# Fitting a nanobody to an ArnR1-like winged helix domain

How does a binder cover a greasy surface that is edged with charge? The target is an ArnR1-like winged helix-turn-helix domain-containing protein from Nitrosopumilus ureiphilus, and its largely helical site sets aromatic and aliphatic side chains among several lysines. A nanobody must shield the oily groups from water while leaving the charged ones solvated or paired.

Target sequence: MSKKGFYDIFEYLMKHESMYYNEILKYAQNNKIVDSRASITTMLNWMVSFGLLERHEITDVRPMRTKYNVSKKGQSALNKIKSVDL

Starting nanobody: QVQLQESGGGLVQAGGSLRLSCAASGRTSSLVVMGWFRQAPGKEREFVTAISWDGGYTNYADSVKGRFTISRDNAKNTAYLQMNSLKPEDTAVYYCAGLSISRGRGLRMEFYWGQGTQVTVSS

The two are predicted to dock like this:
């Protein structure tokens, strides 16, 4: 599985105020970034756990939807990573 | 590519303190966030704290705020977790975790876990 795609997903999330899980999944699939839904879910869970993303559950609609945005602290951290030429 | 090794776990009485260390080796320059998770028997692994390698970002779980402090020593490639006012419910295996970002044929992100160190808080 390619690890390059995780950065592409970060950039996509940074360009949008917030995104639903299915939108992130569709973007990743359409651009052949990841092989599976489990990979996207795992990445998102870790980013939330580290505090780089915020997760919001939208429970007033059916089916329930999950929405993500890059936190303020995450934006600072990820912008620093973008400026590094490794 | 990055190896994480915890140390400093053990048995401590409630109200006591313990300091955990996580030494990073390998391609440590790519390591942008380090943190700690813990897992008690029969429970899911839960987030405890994280710090960016430049120190400008820290995050703590509500259950440990004011009692636990994360820090780093860049010269030693080591993160530390100072645990004060320990309670029996802090008993768990503590795992060091890391997020690395490196550029090879494109940007690469990888997550790493240490082997874990047992912390036991007796009443």
């Amino acid at each position: 599985m390619s690890k390059k795609g995780f950065y592409d997903i970060f950039e996509y999330l940074m360009k949008h105020e917030s995104m639903y899980y299915n939108e992130i999944l569709k973007y990743a699939q359409n651009n052949k970034i990841v092989d599976s839904r489990a990979s996207i879910t795992t990445m998102l869970n870790w980013m939330v756990s580290f505090g780089l993303l915020e997760r919001h559950e939208i429970t007033d609609v059916r089916p329930m939807r999950t929405k993500y945005n890059v936190s303020k602290k995450g934006q600072s951290a990820l912008n620093k990573i973008k400026s590094v030429d490794l | 590519q990055v190896q994480l090794q915890e140390s400093g776990g053990g048995l401590v009485q409630a109200g006591g303190s313990l300091r955990l260390s996580c030494a990073a080796s390998g391609r440590t320059s790519s390591l942008v966030v380090m943190g700690w998770f813990r897992q008690a028997p029969g429970k899911e692994r839960e987030f405890v704290t994280a710090i960016s390698w430049d120190g400008g970002y820290t995050n703590y779980a509500d259950s440990v705020k004011g009692r636990f402090t994360i820090s780093r020593d860049n010269a030693k490639n080591t993160a530390y977790l100072q645990m004060n006012s320990l309670k029996p419910e802090d008993t768990a295996v503590y795992y060091c975790a890391g997020l690395s970002i490196s550029r090879g044929r494109g940007l690469r992100m990888e997550f790493y876990w240490g082997q874990g160190t047992q912390v036991t808080v007796s009443s």

All structures and binding effects described here come from computation, not measurement. Residues are numbered sequentially along each chain, not by an antibody scheme. Every change is made in the binder, and each mutant is built on and compared with the incumbent, the best design so far.

## 1. Gly106Ala

Gly106, in the binder's CDR3 loop, only grazes target Lys4. Does Gly106Ala bind less or more avidly than the starting design?

Prediction: About equally avidly. Ala106 has no persistent target contact, so its methyl group probably has little to contribute. The starting design remains the incumbent.

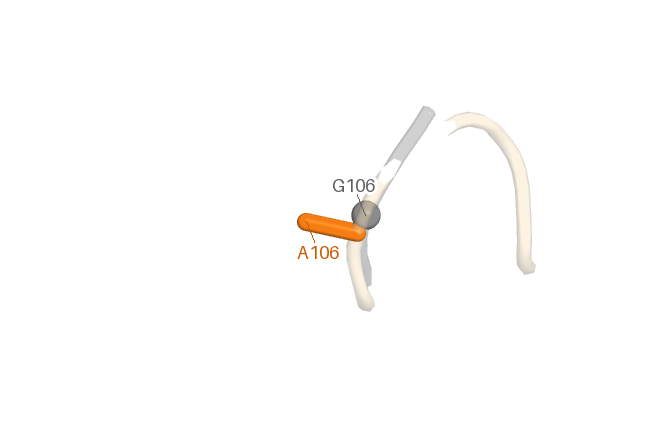
Gly106Ala, with the old binder laid onto the new pose and no target residue near enough to draw; close-ups show the old side chain in gray, the new in orange and target residues in blue. Dashes in these pictures mark polar contacts in a single prediction; a bond that most other predictions lack is treated as absent in the text.

## 2. Leu107Tyr

Leu107, in CDR3, rests against target Tyr7. Is binding diminished in Leu107Tyr?

Prediction: No, it is enhanced, and this mutant becomes the incumbent. Tyr107 still meets target Tyr7, while the pose shifts and binder Phe111 reaches target Phe6. A broad ring may suit this aromatic patch better than a branched chain does.

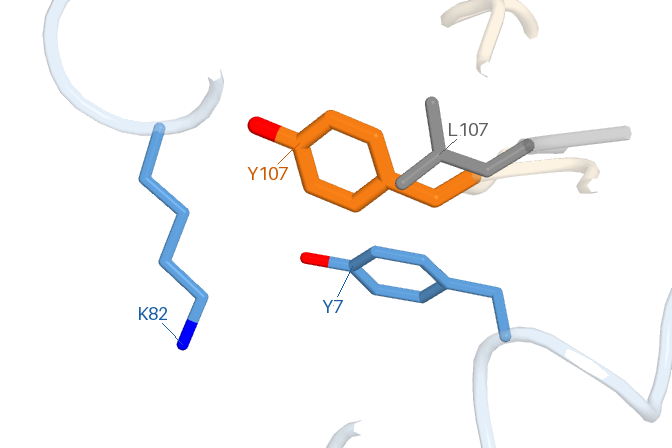
Leu107Tyr, with target Tyr7 and Lys82.

## 3. Val33Ala + Tyr107Leu + Met109Leu

Val33, in CDR1, touches target Phe50. In CDR3, Tyr107 lies against target Tyr7, and Met109 against target Phe6, Tyr7, Phe10 and Met47. Is this triple mutant expected to keep, gain or lose binding?

Prediction: Likely to lose binding, so the incumbent stays. No reliable pose emerges, leaving no contacts to interpret. Undoing Leu107Tyr plausibly costs something, but the three effects cannot be separated.

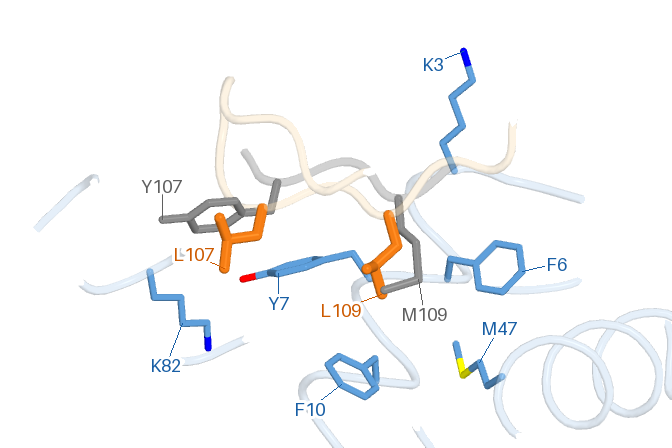
Met109Leu and Tyr107Leu, with target Lys3, Phe6, Tyr7, Phe10, Met47 and Lys82.

## 4. Gly56Asp

Gly56, in CDR2, makes no lasting contact with the target. Does Gly56Asp help or hurt?

Prediction: It helps, and the change is carried forward. Asp56 only brushes target Lys73, though a negative charge may be welcome near that lysine. Binder Trp53 now meets Lys73 too, and binder Phe47 gains contact with target Phe50 as binder Ala97 loses it.

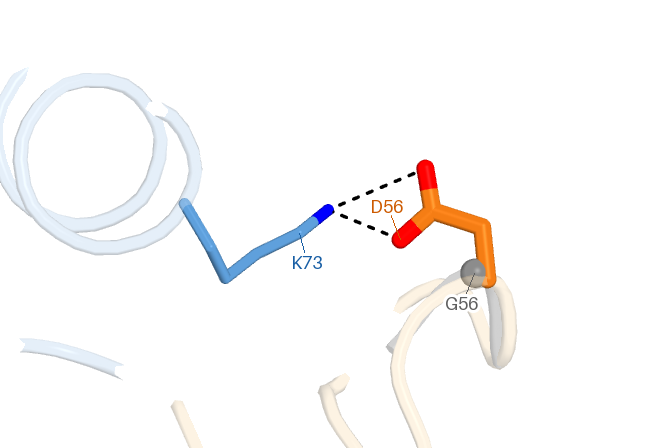
Gly56Asp near target Lys73, with the old binder laid onto the new pose.

## 5. Gly55Ser

Neighboring Gly55 also lacks a regular partner on the target. Is binding preserved, improved or reduced following Gly55Ser?

Prediction: Greatly reduced, and the incumbent stands. Ser55 scarcely reaches target Lys80, and the pose shifts. Binder Ser29 loses its backbone hydrogen bond to Lys80, and binder Trp53 leaves target Lys73. The loop may need a backbone shape that glycine adopts more easily than serine.

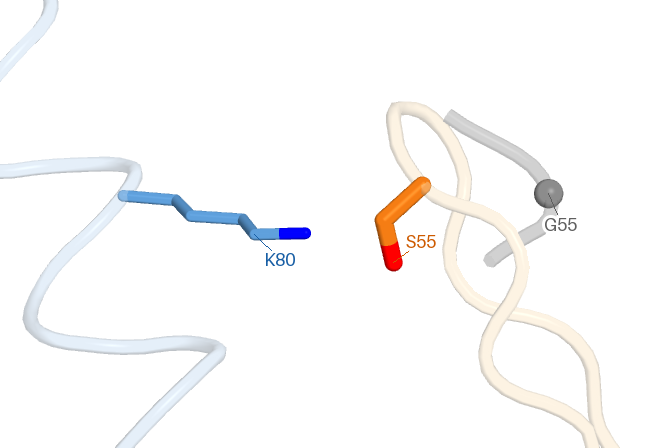
Gly55Ser, with target Lys80.

## 6. Val33Leu

Val33 sits against the ring of target Phe50. Is Val33Leu predicted to strengthen or weaken binding?

Prediction: To weaken it greatly, so valine stays. Leu33 contacts target Leu52 instead. Despite some gains elsewhere, binder Ser29, Val32 and Ser52 lose their contacts with target Lys80, Ala77 and Lys73, respectively. The longer side chain probably props the surfaces apart.

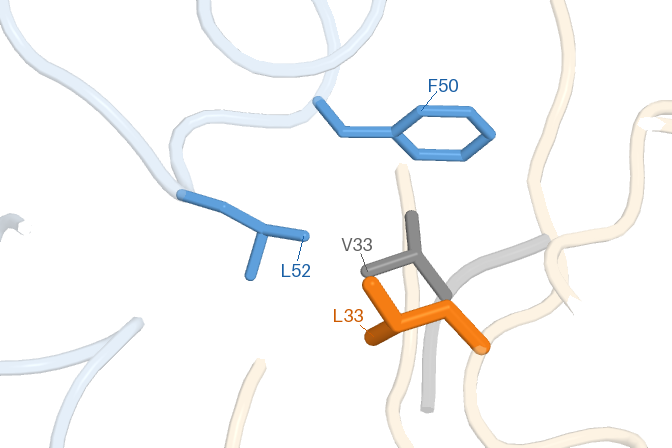
Val33Leu, with target Phe50 and Leu52.

## 7. Trp53Phe

Trp53, in CDR2, spreads over target Lys73, Ser76, Ala77 and Lys80. Does Trp53Phe bind less or more avidly than the incumbent?

Prediction: Less avidly, and the change is dropped. Phe53 finds no stable contact, and the salt bridge from binder Asp54 to target Lys73 disappears. A single ring seems too small to span the stretch of helix that the indole covers.

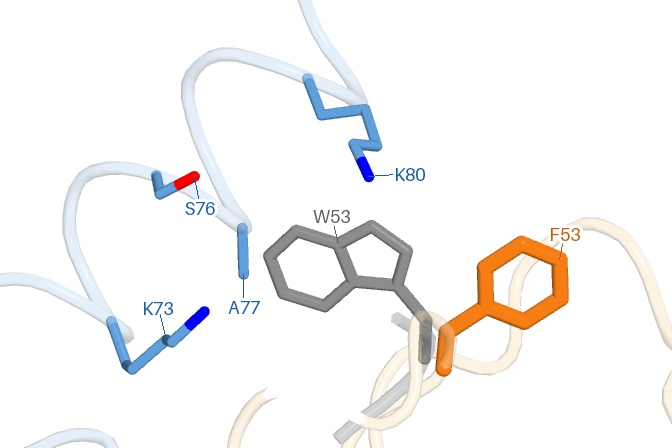
Trp53Phe, with target Lys73, Ser76, Ala77 and Lys80.

## 8. Tyr57Asp

Tyr57, in CDR2, lies against target Phe50, Gly51 and Lys73. Is binding diminished in Tyr57Asp?

Prediction: Yes, severely, so tyrosine stays. Asp57 retains only the Lys73 contact, and binder Phe47 also parts from target Phe50. A negative charge near the lysine apparently cannot repay the loss of the ring's packing.

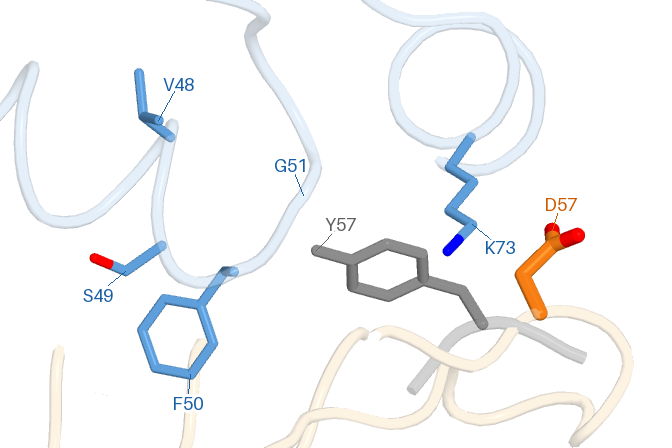
Tyr57Asp, with target Val48, Ser49, Phe50, Gly51 and Lys73.

## 9. Asp54Glu

Asp54, in CDR2, forms a salt bridge with target Lys73. Should Asp54Glu keep, gain or lose binding?

Prediction: Likely to lose a great deal, leaving the incumbent in place. Glu54 rests against target Lys80 without a salt bridge, and binder Ser52 loses contact with Lys73. The charge is the same, so the extra methylene probably misplaces the carboxylate.

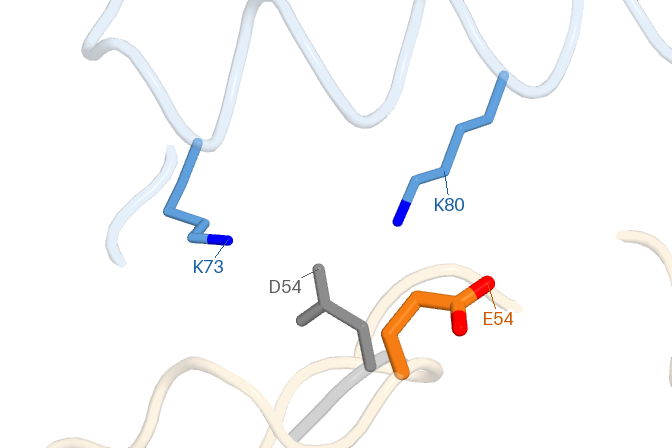
Asp54Glu, with target Lys73 and Lys80.

## 10. Ser52Gln

Binder Ser52, in CDR2, nestles against target Lys73. Does Ser52Gln help or hurt?

Prediction: It hurts, and serine is retained. Gln52 only skims target Lys73 and Ala77, while binder Trp53 loses its packing against target Lys73 and Ser76. The longer side chain may crowd the tryptophan out of position.

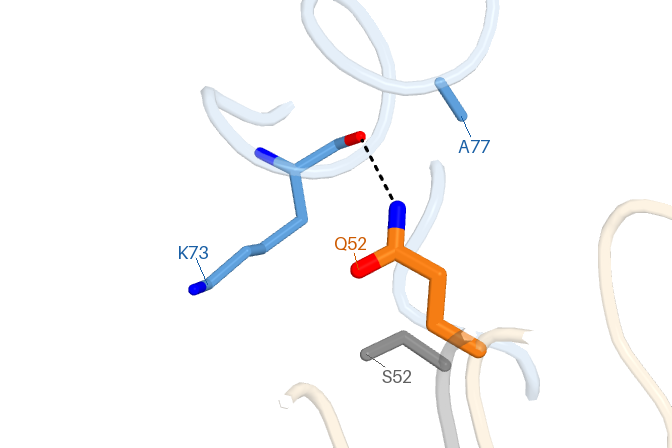
Ser52Gln, with target Lys73 and Ala77.

## 11. Arg103Gly

Arg103, in CDR3, lies against target Asp85 and forms a salt bridge with it. Is binding preserved, improved or reduced following Arg103Gly?

Prediction: Preserved, which leaves the incumbent unchanged. Gly103 hardly touches target Ile81 and Asp85, but binder Arg108 gains contact with target Lys3, and binder Met109 forms a backbone hydrogen bond with it. Either the salt bridge is worth little or these gains offset its loss.

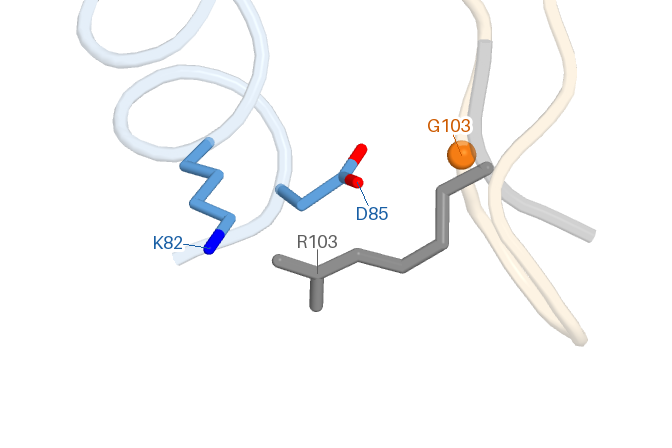
Arg103Gly, with target Lys82 and Asp85.

## 12. Ser29Phe + Val33Ala + Arg108Ser

In CDR1, Ser29 makes a backbone hydrogen bond to target Lys80, and Val33 touches target Phe50. In CDR3, Arg108 grazes target Tyr7. Is this combination predicted to strengthen or weaken binding?

Prediction: To strengthen it, and all three changes enter the incumbent. Phe29 keeps the hydrogen bond and adds packing against target Lys80, Ile81 and Val84. Ala33 still reaches Phe50, Ser108 meets target Lys3, and binder Tyr57 gains a hydrogen bond to the backbone of target Val48. Burying more nonpolar surface and removing a positive charge near Lys3 could both help, but no single change can be given the credit.

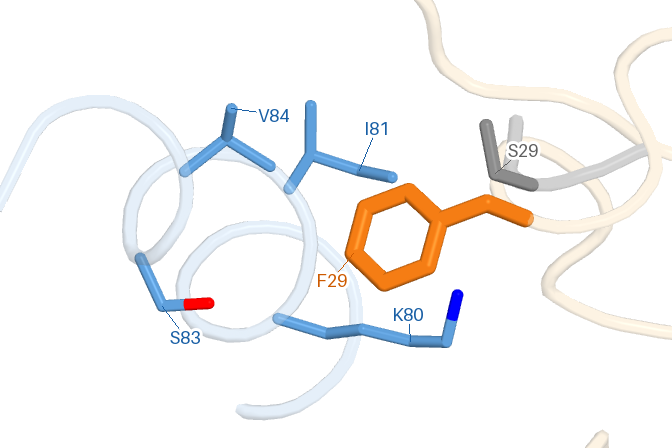
Ser29Phe, with target Lys80, Ile81, Ser83 and Val84.

## 13. Ala33Leu

Ala33 presents its methyl group to target Phe50. Does Ala33Leu bind less or more avidly than the incumbent?

Prediction: Far less avidly, so alanine stays. Leu33 touches both Phe50 and target Leu52, but binder Phe29 loses its hold on target Lys80 and Ile81. Together with mutant 6, this suggests room for alanine or valine but not for leucine.

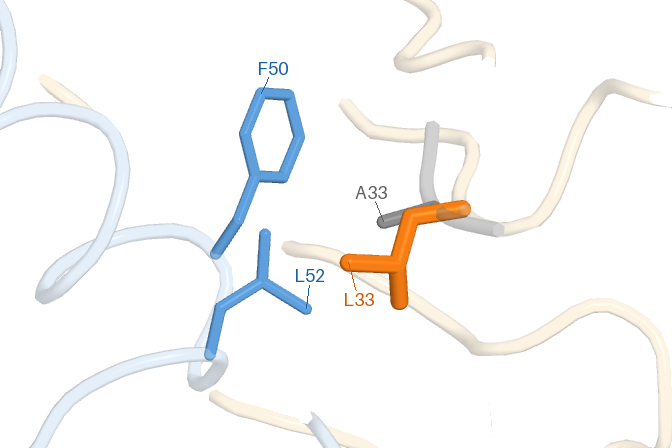
Ala33Leu, with target Phe50 and Leu52.

## 14. Ile101Tyr

Ile101, in CDR3, sits among target Tyr7, Ala77, Leu78 and Ile81. Is binding diminished in Ile101Tyr?

Prediction: Yes, sharply, and the incumbent holds. The mutant has no dependable pose, so new contacts offer no explanation. A long, rigid ring with a polar tip may simply not fit the nonpolar hollow that isoleucine occupies.

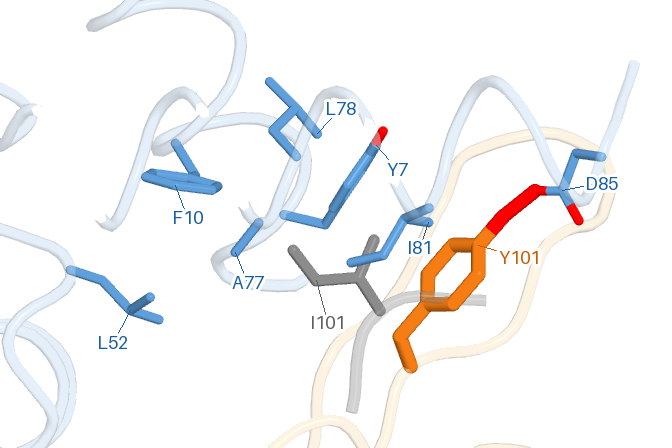
Ile101Tyr, with target Tyr7, Phe10, Leu52, Ala77, Leu78, Ile81 and Asp85.

## 15. Tyr57Ile

Tyr57 now hydrogen-bonds to the backbone of target Val48 and Ser49, besides touching target Phe50, Gly51 and Lys73. Is Tyr57Ile expected to keep, gain or lose binding?

Prediction: Likely to lose much of it, and the change is discarded. Ile57 keeps just a glancing contact with Lys73. Since neither aspartate nor isoleucine substitutes, tyrosine's reach, flat ring and hydroxyl probably matter more than charge or greasiness alone.

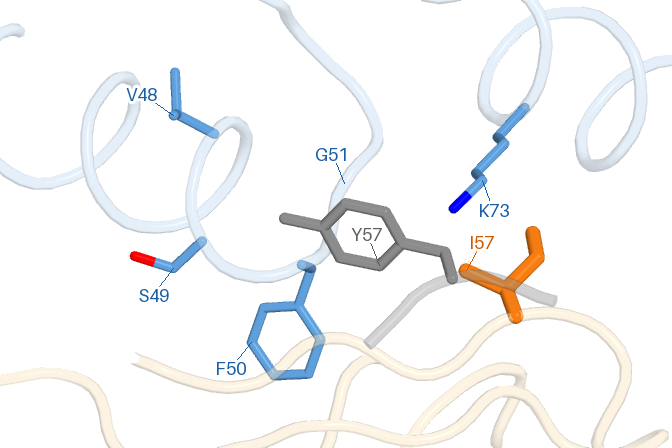
Tyr57Ile, with target Val48, Ser49, Phe50, Gly51 and Lys73.

## 16. Leu31Tyr

Leu31, in CDR1, makes only faint contact with target Lys80. Does Leu31Tyr help or hurt?

Prediction: It hurts badly, so leucine remains. Tyr31 has no consistent target contact, and binder Phe29 comes away from target Lys80 and Ile81. Leucine's slight contact cannot explain so large an effect; it may instead support the shape of the loop.

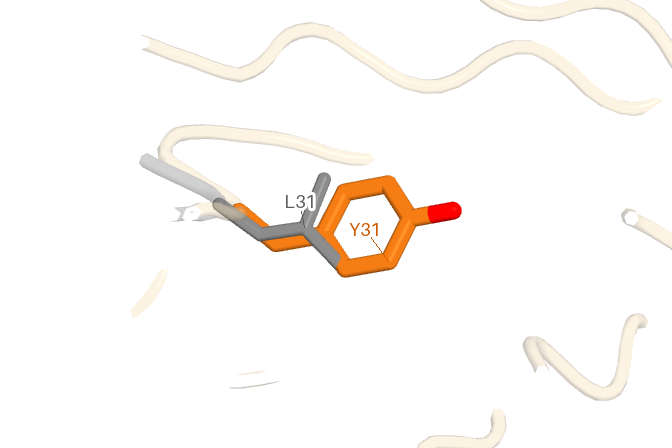
Leu31Tyr, with no target residue near enough to draw.

## 17. Phe29Tyr

Phe29 covers target Lys80, Ile81 and Val84 and makes a backbone hydrogen bond to Lys80. Is binding preserved, improved or reduced following Phe29Tyr?

Prediction: Preserved, so the incumbent keeps phenylalanine. Tyr29 retains the hydrogen bond, while its packing moves to target Leu86. The end of the target chain seems to offer either ring a place to rest.

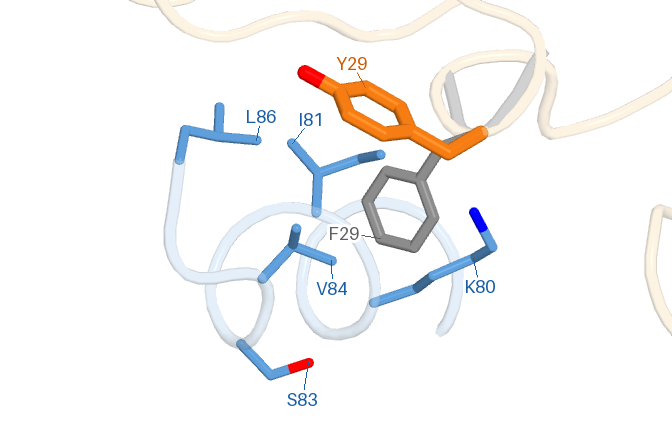
Phe29Tyr, with target Lys80, Ile81, Ser83, Val84 and Leu86.

## 18. Ser108Met

Ser108, in CDR3, sits against target Lys3. Is Ser108Met predicted to strengthen or weaken binding?

Prediction: To weaken it greatly, and serine stays. Met108 merely brushes target Lys3 and Tyr7. Farther away, binder Phe29 leaves target Lys80 and Ile81, and binder Trp53 leaves target Lys73. A small polar residue may let CDR3 seat more closely, though earlier incumbents accommodate arginine here, so size alone is an uncertain explanation.

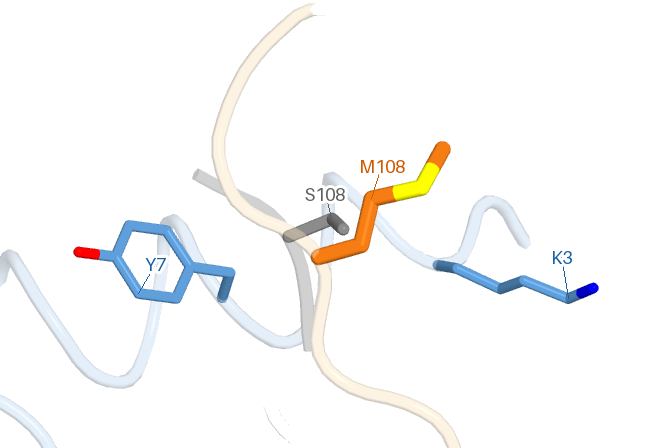
Ser108Met, with target Lys3 and Tyr7.

## 19. Trp53Phe

In the present incumbent, Trp53 still spans target Lys73, Ser76, Ala77 and Lys80. Does Trp53Phe bind less or more avidly in this background?

Prediction: Far less avidly, so tryptophan stays. Phe53 again finds no firm contact. Binder Asp54 gains a salt bridge to Lys80, but binder Phe29 loses its hold on that lysine and on target Ile81. The indole appears to help position the neighboring loop as well as cover the helix.

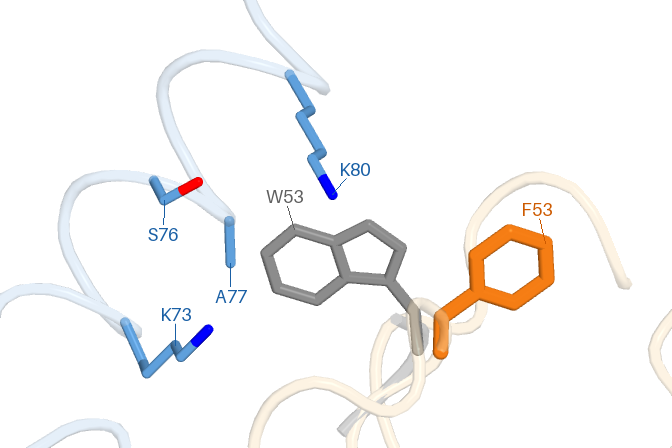
Trp53Phe in the later background, with target Lys73, Ser76, Ala77 and Lys80.

## The resulting design

The best design overall is mutant 12, which differs from the start by Ser29Phe + Val33Ala + Gly56Asp + Leu107Tyr + Arg108Ser. It is predicted to bind far better than the starting nanobody, and its modelled interface carries moderate confidence.

Final sequence: QVQLQESGGGLVQAGGSLRLSCAASGRTFSLVAMGWFRQAPGKEREFVTAISWDGDYTNYADSVKGRFTISRDNAKNTAYLQMNSLKPEDTAVYYCAGLSISRGRGYSMEFYWGQGTQVTVSS

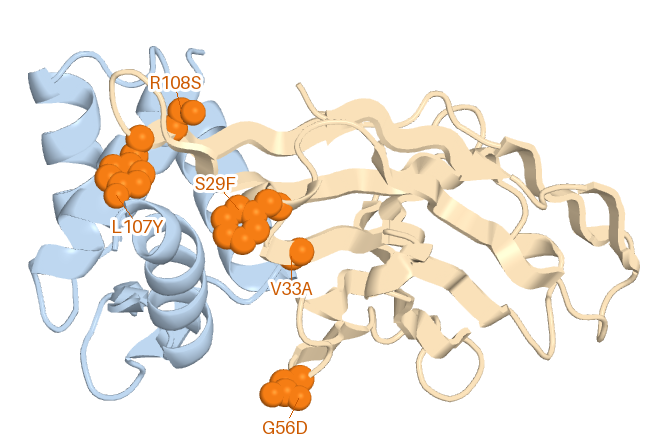
The whole final complex, with the target in pale blue, the binder in pale orange and the side chains that differ from the start as orange spheres.

## What this target wants from a binder

The predictions favor a close nonpolar fit over the center of the site. Target Phe50 is surrounded by binder Ala33, Phe37, Phe47, Ala50, Tyr57, Leu99 and Phe111, while binder Met109 and Phe111 cover target Phe6. Around target Tyr7, Leu78 and Ile81, the preferred binder residues are a compact isoleucine at 101 and a tyrosine at 107. Either phenylalanine or tyrosine serves at binder position 29.

Near target Lys73, the predictions favor a precisely shaped CDR2: small Ser52, broad Trp53, the short acid Asp54, flexible Gly55, a second acid at 56 and hydrogen-bonding Tyr57. Binder positions 103 and 106 look more forgiving.

They disfavor leucine at binder position 33, tyrosine at 31 or 101, methionine at 108, longer side chains at 52 or 54, serine at 55 and any of the tested replacements for the rings at 53 and 57. On this surface, a new local contact is a poor bargain when it unseats another loop.